# Shaping a minibinder against a bacterial STAS domain

A serine at the start of a helix lay at the heart of this binding site, with an aspartate beside it and hydrophobic patches around it. The target was a bacterial STAS domain-containing protein, and the binder a 67-residue, four-helix minibinder. All structures and outcomes here were predicted, and none was measured.

Target: MVSITCEEHDGVIVMSVDGEFFLDSIDYAEEMWKKQVAKRPKVIGINCKNIKFVDSSAIGILVKFLHSAMRAHIEMIIYDLSGTILNVFKTAKLGNFFNIMNGKQFEKIYLQQGRRGPHKK

Starting binder: MRELFRVFARAFPGEFRRFRENNAEYLRKRRRFFEEVEREVKDANPELVEALREIFEASEEFLLAAA

Predicted complex (target, then binder):
């Protein structure tokens, strides 16, 4: 069973994927993706930290999302992808198409929009 | 191909479980999905399309050999 939750941060949407992502998860994921694209964000981040298991369909859907994001002029970021899946990307020569980083880098680059202003009473 | 096959086996243990449960149905749905993706991205980037095809073929080979 997979759960996808979406959070908005001033033009940045984070799609967090939790659980097991298999072939039967594709329609659900695609529907969620289309809803986020319709909001016209500048960035969509795909949080992979809590994915327990995937099959190869996850690569297929990420390719589909990449193509969709390019057509919509959205920057797509994948973060906290497991090392074993990252090896598939490298071996299949997919790595240069995707922007992949860890979650701390993603937060620093794309979610560090708030500031602690010098508010004094 | 053998290198990609081994990397697939380590990365996708759940795929083998799904295949064992529903061989023919899983393979049909999986092929249909990858054909759909390839059709949607066919004209965007030839290198991306080729990589996708290699992934589909390698993973199908893994499933058939691991059964």
């Amino acid at each position: 069973m997979v759960s996808i939750t979406c959070e908005e941060h001033d033009g940045v949407i984070v799609m967090s994927v939790d659980g097991e992502f298999f072939l039967d998860s594709i329609d659900y994921a695609e529907e969620m993706w289309k809803k986020q694209v319709a909001k016209r964000p500048k960035v969509i981040g795909i949080n992979c930290k809590n994915i327990k298991f995937v099959d190869s369909s996850a690569i297929g859907i990420l390719v589909k999302f990449l193509h969709s994001a390019m057509r919509a002029h959205i920057e797509m970021i994948i973060y906290d992808l497991s090392g074993t899946i990252l090896n598939v990307f490298k071996t299949a020569k997919l790595g240069n198409f995707f922007n992949i980083m860890n979650g701390k880098q993603f937060e620093k680059i794309y979610l560090q929009q708030g500031r602690r202003g010098p508010h004094k009473k | 191909m053998r290198e990609l096959f081994r990397v697939f086996a380590r990365a996708f243990p759940g795929e083998f479980r799904r295949f064992r449960e529903n061989n023919a149905e899983y393979l049909r749905k999986r092929r249909r999905f990858f054909e759909e993706v390839e059709r949607e991205v066919k004209d965007a980037n030839p290198e991306l399309v080729e990589a996708l095809r290699e992934i589909f073929e390698a993973s199908e080979e893994f499933l058939l050999a691991a059964a």

The serine, target S56, formed hydrogen bonds with binder E15 and R30. Below, residues belong to the binder unless marked as the target's. Each mutant was built on the working design, the best up to that point.

## Mutant 1: I55->V/S59->V

In helix 4, I55 rested against target I59, A92 and L94, while S59 grazed target S56. Modeling suggested that, upon mutation, the binder gained affinity, and this became the working design. V55 made lighter contact, but V59 settled against target S56 and L52 reached target I59. The helix may have seated better overall.

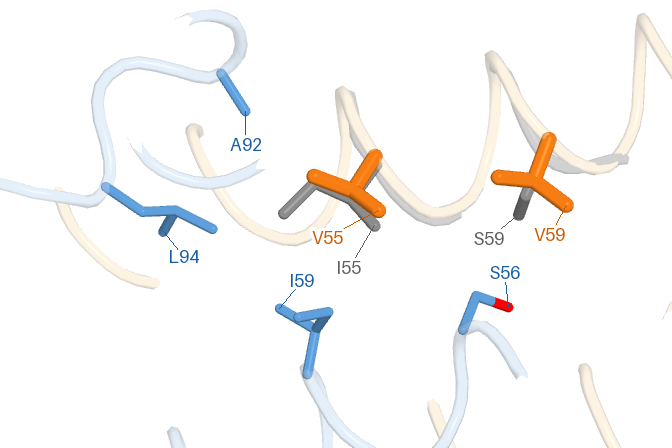
I55->V/S59->V near target S56, I59, A92 and L94, with old side chains gray, new ones orange and target residues blue. These views use one predicted model apiece and draw its polar contacts as dashes; the text goes by what most predictions agree on, which may be fewer bonds.

## Mutant 2: E15->K/F34->Y

E15 in helix 2 hydrogen-bonded to the backbone and side chain of target S56, and F34 in helix 3 touched target S57. Put simply, the mutant was predicted to stick less tightly. Neither replacement held a steady contact. Lysine might seem suited to nearby target D55, but it cannot accept hydrogen bonds, which probably mattered more.

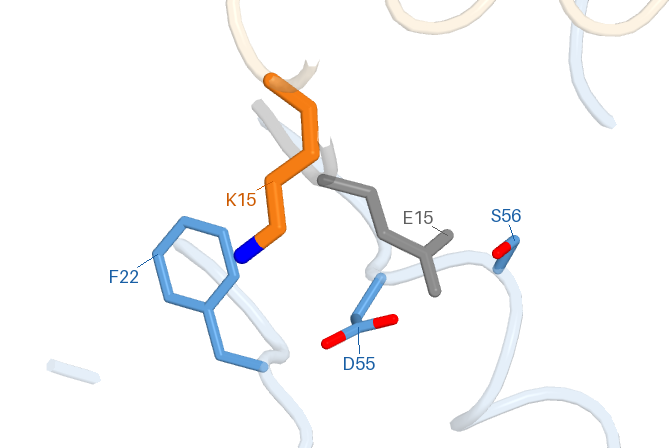
E15->K near target F22, D55 and S56.

## Mutant 3: L4->I/Y26->N/E40->A/L48->A

L4 touched target T91, Y26 hydrogen-bonded to target D55, E40 paired with target K64, and L48 covered target V63 and F97. The predicted binding verdict was strongly unfavorable. Of those interactions, only the one with target F97 survived, so several losses probably added up.

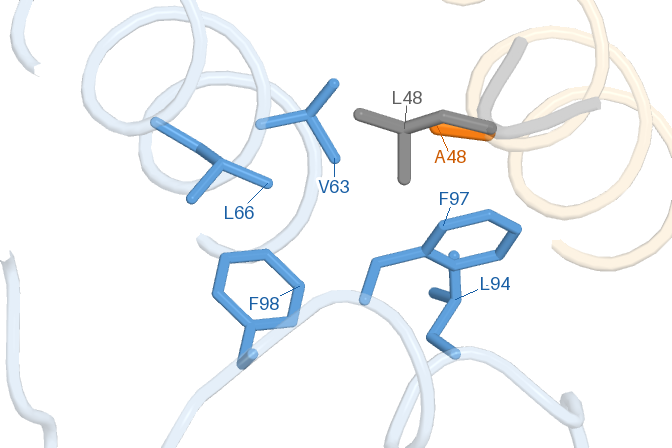
L48->A near target V63, L94 and F97.

## Mutant 4: M1->S/F8->L/G14->E/A51->N

M1 and G14 had no steady partners, F8 touched target V88, and A51 touched target L94. Modeling suggested a gain in affinity, and all four mutations were carried forward. L8 kept its partner, E14 lay against target F22 and F53, and N51 hydrogen-bonded to the backbone of target K93. The added reach at 14 or 51 could explain the gain.

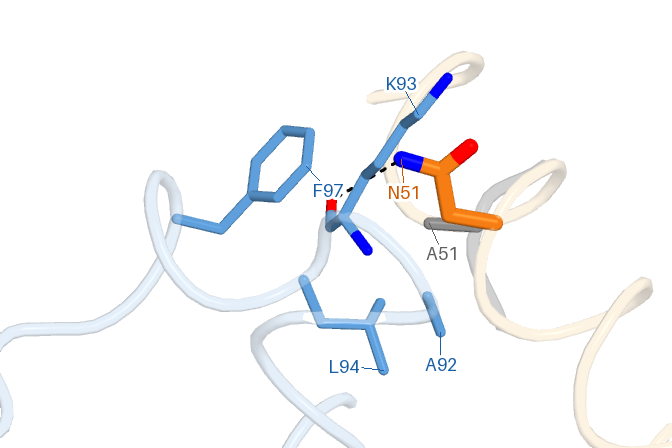
A51->N near target A92, K93 and L94.

## Mutant 5: F33->S/V41->I/E47->N/L52->Y

F33 nestled among target L23, I26, S57, G60 and I61. V41 touched target V63 and H67, E47 target F97, and L52 target I59, G60 and V63. In short, the mutant was expected to stick far less tightly. It could not be placed reliably on the target, though a cavity at 33 and crowding at 52 were plausible causes.

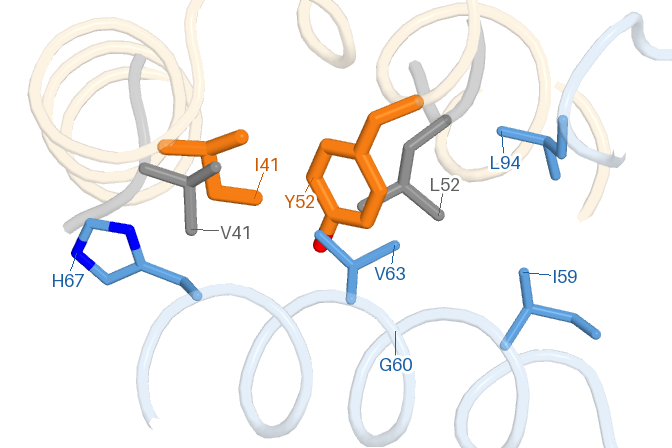
L52->Y/V41->I laid onto the earlier pose, near target I59, G60, V63 and H67.

## Mutant 6: F33->A/F56->V

F33 spanned the patch around target I26 and G60, whereas F56 then had no steady contact. For this pair, the computed verdict was unfavorable. A33 only brushed target L23 and I26. A glycine in a target helix leaves room for a ring, and alanine probably left that space empty, although F56->V may also have contributed.

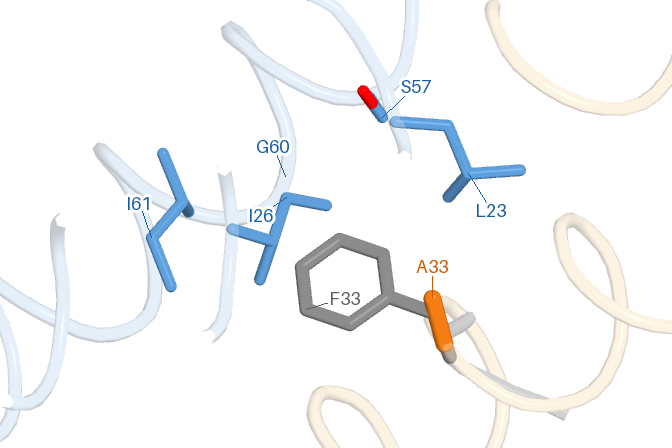
F33->A near target L23, I26, S57, G60 and I61.

## Mutant 7: F12->E/V41->H

The loop residue F12 lay against target V54, D55, S56 and I59, and V41 against target V63 and H67. Modeling suggested a large loss of affinity. H41 gained a hydrogen bond to target H67, but E12 held no steady contact. A carboxylate likely suited neither the hydrophobic surface nor the neighboring aspartate.

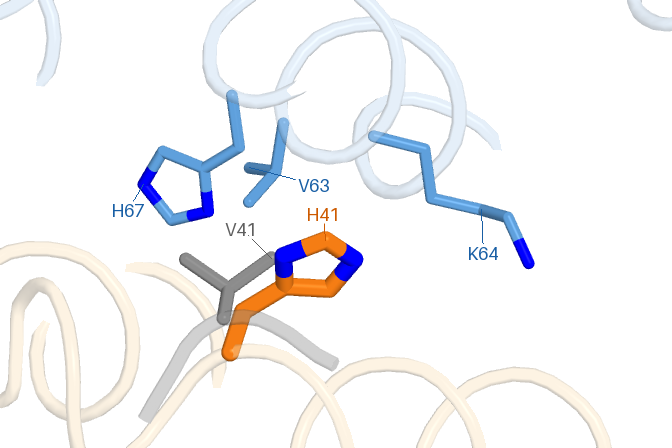
V41->H near target V63, K64 and H67.

## Mutant 8: Y26->I/K29->M/E47->D/N51->R

Y26 and N51 hydrogen-bonded to target D55 and K93, respectively, while K29 grazed target L23 and E47 touched target F97. Put simply, the predicted grip loosened. M29 leaned on target L23, but both hydrogen bonds vanished and R51 brought positive charge near target K93. These costs apparently outweighed the new packing.

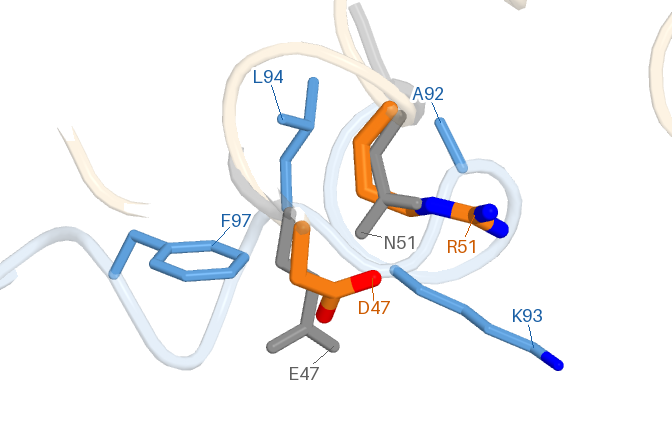
N51->R/E47->D near target K93, L94 and F97.

## Mutant 9: L8->M/E15->W/E36->K/E40->R

L8 touched target V88, E15 bonded to target S56, and E36 and E40 formed salt bridges with target K64. The modeled verdict was strongly unfavorable. W15 found target F22 and the backbone of target V54 but gave up the serine, and both salt bridges disappeared. Either loss, or repulsion between R40 and target K64, could have hurt.

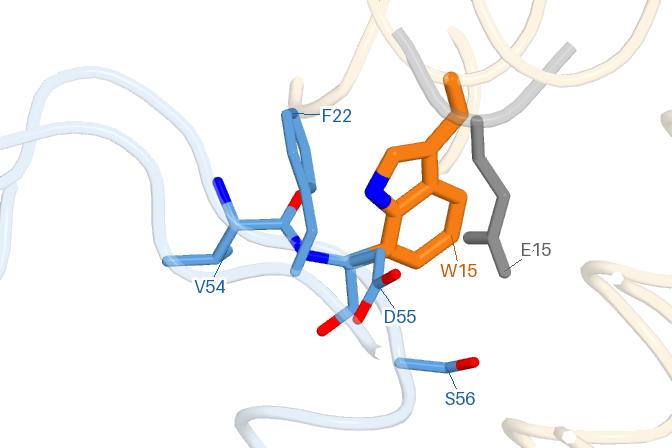
E15->W near target F22, V54, D55 and S56.

## Mutant 10: R18->I/E25->D

R18 in helix 2 touched target F22 and formed a salt bridge with target D24, while E25 had no steady partner. Modeling suggested that the binder gained affinity, and both mutations entered the working design. I18 kept only the contact with target F22, and F12 reached target I85. A compact hydrophobic group may have suited the ring better, and exposed salt bridges often contribute little.

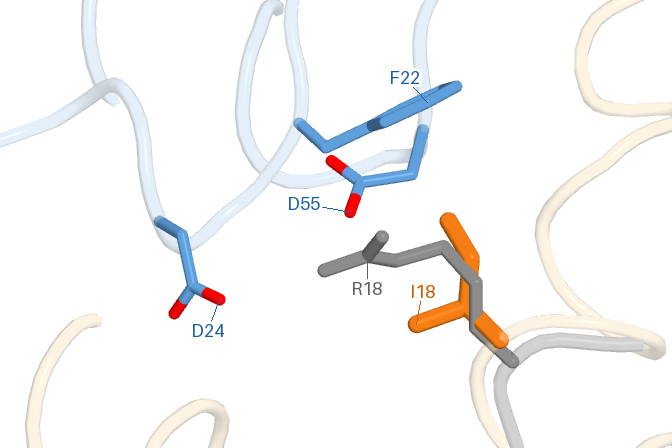
R18->I near target F22, D24 and D55.

## Mutant 11: K29->R/A58->T

K29 in helix 3 skimmed target L23, and A58 made no lasting contact. Put simply, the mutant was predicted to stick about as before, and it was not kept. R29 lay on target L23 and paired with target D24, again suggesting that a salt bridge there was worth little.

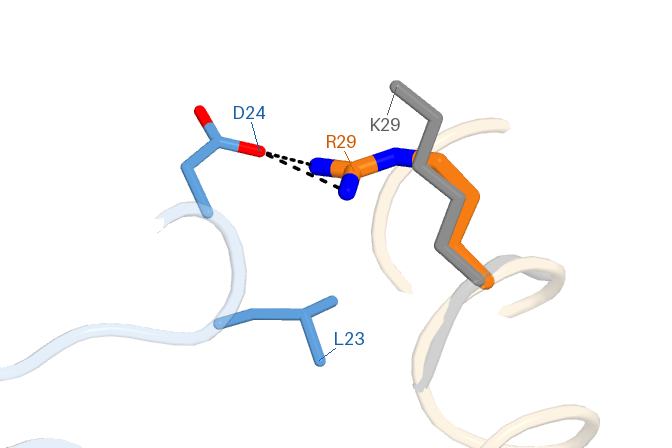
K29->R near target L23 and D24.

## Mutant 12: E40->D/L52->P

E40 paired with target K64, and L52 covered target I59, G60 and V63. The predicted verdict was strongly unfavorable. D40 preserved the salt bridge, but P52 lost the leucine's contacts. Proline, lacking a backbone amide hydrogen, probably also disturbed helix 4.

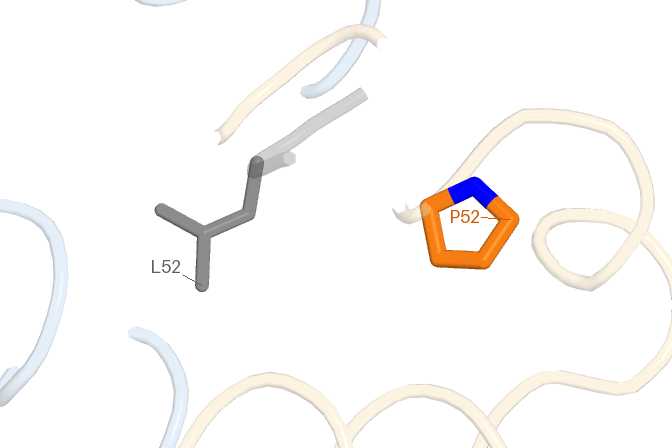
L52->P, with the old binder laid onto the new pose and no target residue close enough to draw.

## Mutant 13: L8->F/P13->T

L8 in helix 1 touched target V88, and P13 in the following loop touched target F53. Modeling suggested that the binder roughly retained its affinity, so the working design stood. F8 kept its partner and T13 did not, implying that position 8 accepted either hydrophobic residue and that the proline contact was dispensable.

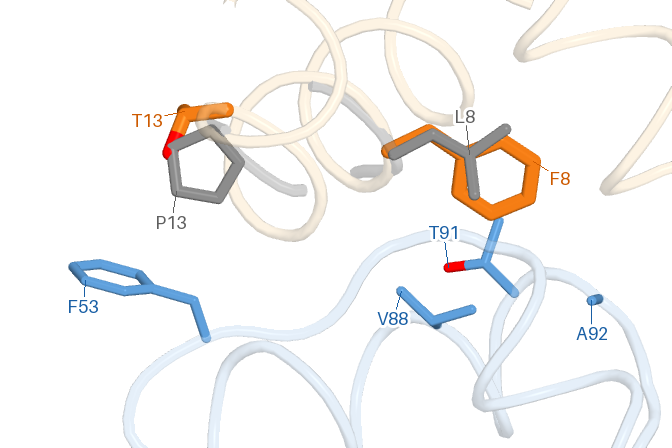
L8->F/P13->T near target F53, V88 and T91.

## Mutant 14: E36->R/E47->H

E36 paired with target K64 but lay near the like-charged target E30, and E47 touched target F97. In short, the mutant was expected to stick much as before, and it was set aside. H47 only grazed the ring. R36 paired with target E30 but approached target K64, apparently an even exchange.

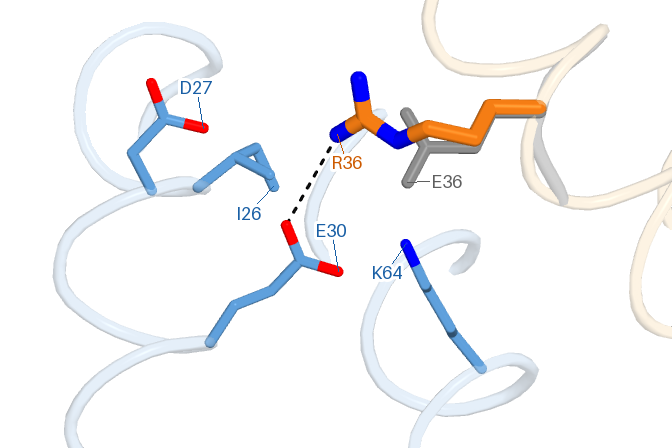
E36->R near target E30 and K64.

## Mutant 15: R10->Q/F12->G/E15->D/L48->K

R10 brushed target T84, F12 and E15 engaged the region around target S56, and L48 covered target V63 and F97. The computed verdict was strongly unfavorable. No dependable model of the complex emerged, so removing the ring, shortening the acid and charging a hydrophobic contact remained only candidate causes.

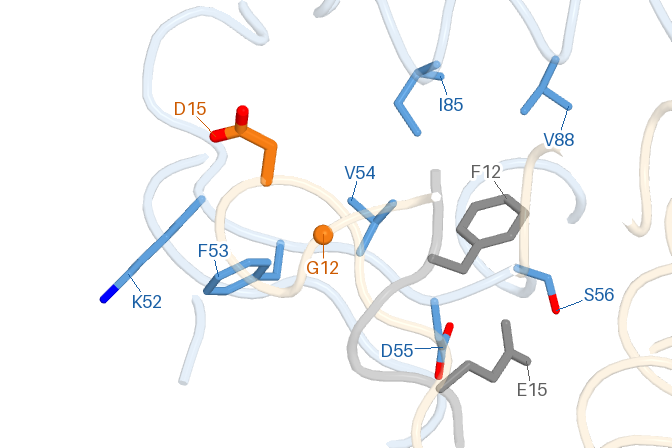
F12->G/E15->D laid onto the earlier pose, near target V54, D55, S56, I85 and V88.

## Mutant 16: E36->Q/E47->M

E36 formed a salt bridge with target K64, and E47 rested on target F97. Modeling suggested essentially unchanged affinity, and the working design stayed. Q36 hydrogen-bonded to the lysine and M47 kept the ring contact, so neither position seemed to need a charge.

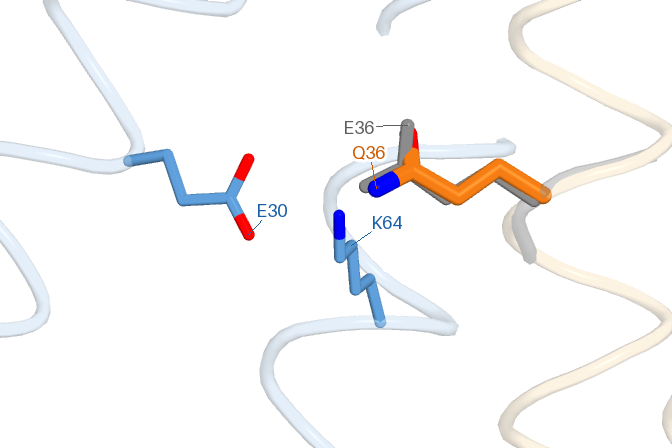
E36->Q near target E30 and K64.

## Mutant 17: V41->S/V59->H

V41 sat against target V63 and H67, and V59 against target S56. Put simply, these mutations made the modeled binder stick less tightly. Both replacements merely skimmed those partners. Serine was probably too small, and histidine perhaps too bulky or polar, to reproduce valine's fit.

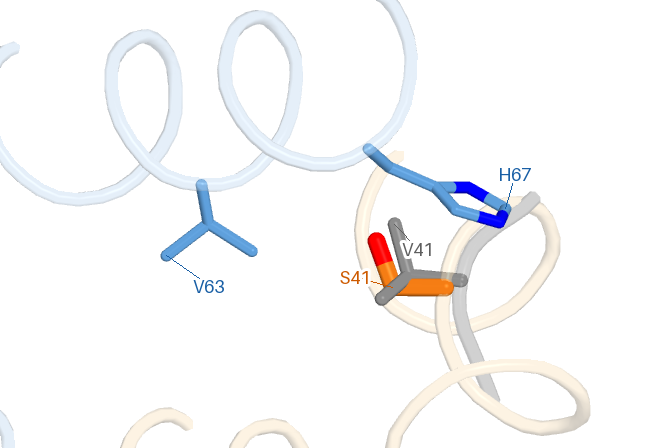
V41->S near target V63 and H67.

## Mutant 18: V41->H/E47->L/V55->G/F56->T

V41 touched target V63 and H67, and E47 target F97. V55 grazed target V88, A92 and L94, while F56 now lay on target S56 and G60. The predicted verdict was strongly unfavorable. The binder's placement was too uncertain to read contacts, but glycine and the loss of a ring may have destabilized helix 4.

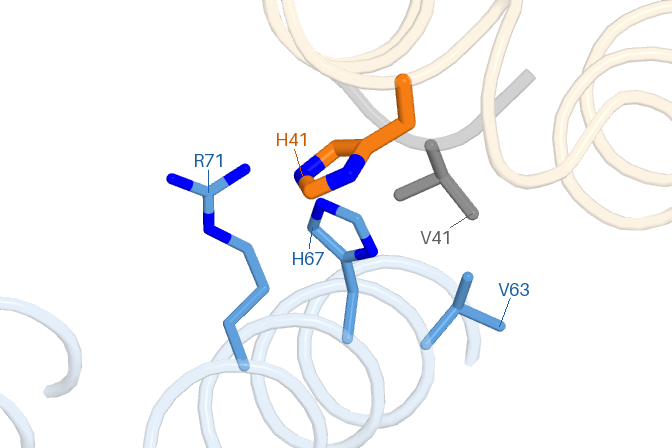
V41->H laid onto the earlier pose, near target V63, H67 and R71.

## Mutant 19: L8->Y/R30->S

L8 touched target V88, and R30 in helix 3 hydrogen-bonded to target S56. Modeling suggested that the binder lost affinity. Y8 kept its contact, but the short S30 no longer made the bond. Because phenylalanine had been tolerated at 8, the missing bond was the likelier cause, though tyrosine's hydroxyl could not be excluded.

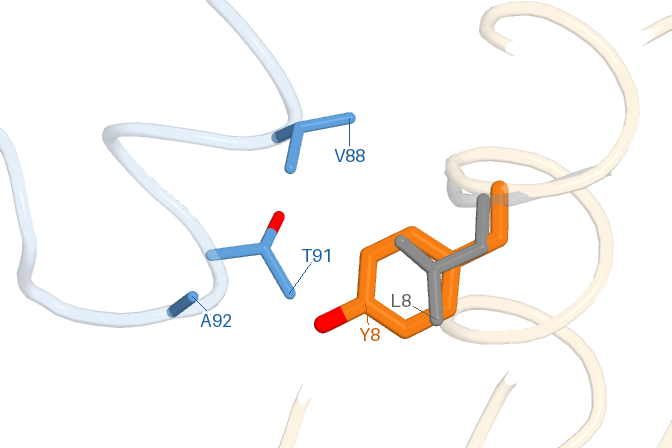
L8->Y near target V88, T91 and A92.

## What the target wanted

Mutant 10 was the best design, with a confidently modeled interface and far better predicted binding than the start. It carried M1->S/F8->L/G14->E/R18->I/E25->D/A51->N/I55->V/S59->V.

Final binder: SRELFRVLARAFPEEFRIFRENNADYLRKRRRFFEEVEREVKDANPELVENLREVFEAVEEFLLAAA

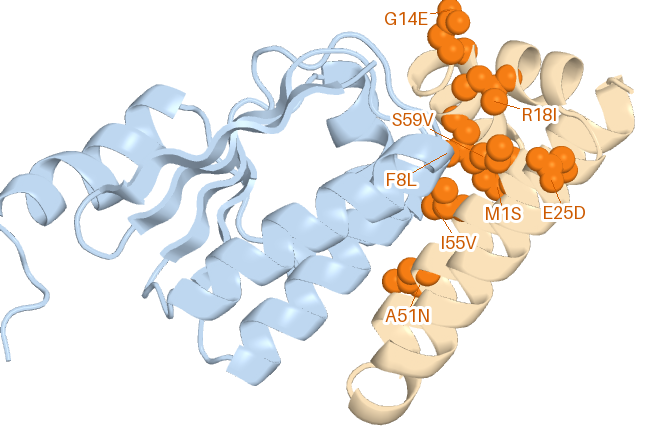
The final complex, with the target pale blue, the binder pale orange and side chains that differ from the start as orange spheres.

Mutations always came in groups, so individual roles remained inferences. The predictions favored hydrogen bonds from E15 and R30 to target S56, from Y26 to target D55, and from N51 to the backbone of target K93. Around these, they favored hydrophobic packing: aromatic rings at 12 and 33, leucines at 48 and 52 against target V63, and compact branched side chains at 18, 41 and 59. An acid at 40 complemented target K64.

Positions 8, 13, 29, 36 and 47 tolerated some variation, and salt bridges to target D24 or E30 brought no evident benefit. The predictions argued against shrinking or charging the hydrophobic anchors, putting proline or glycine into helix 4, and giving up the hydrogen bonds to target S56.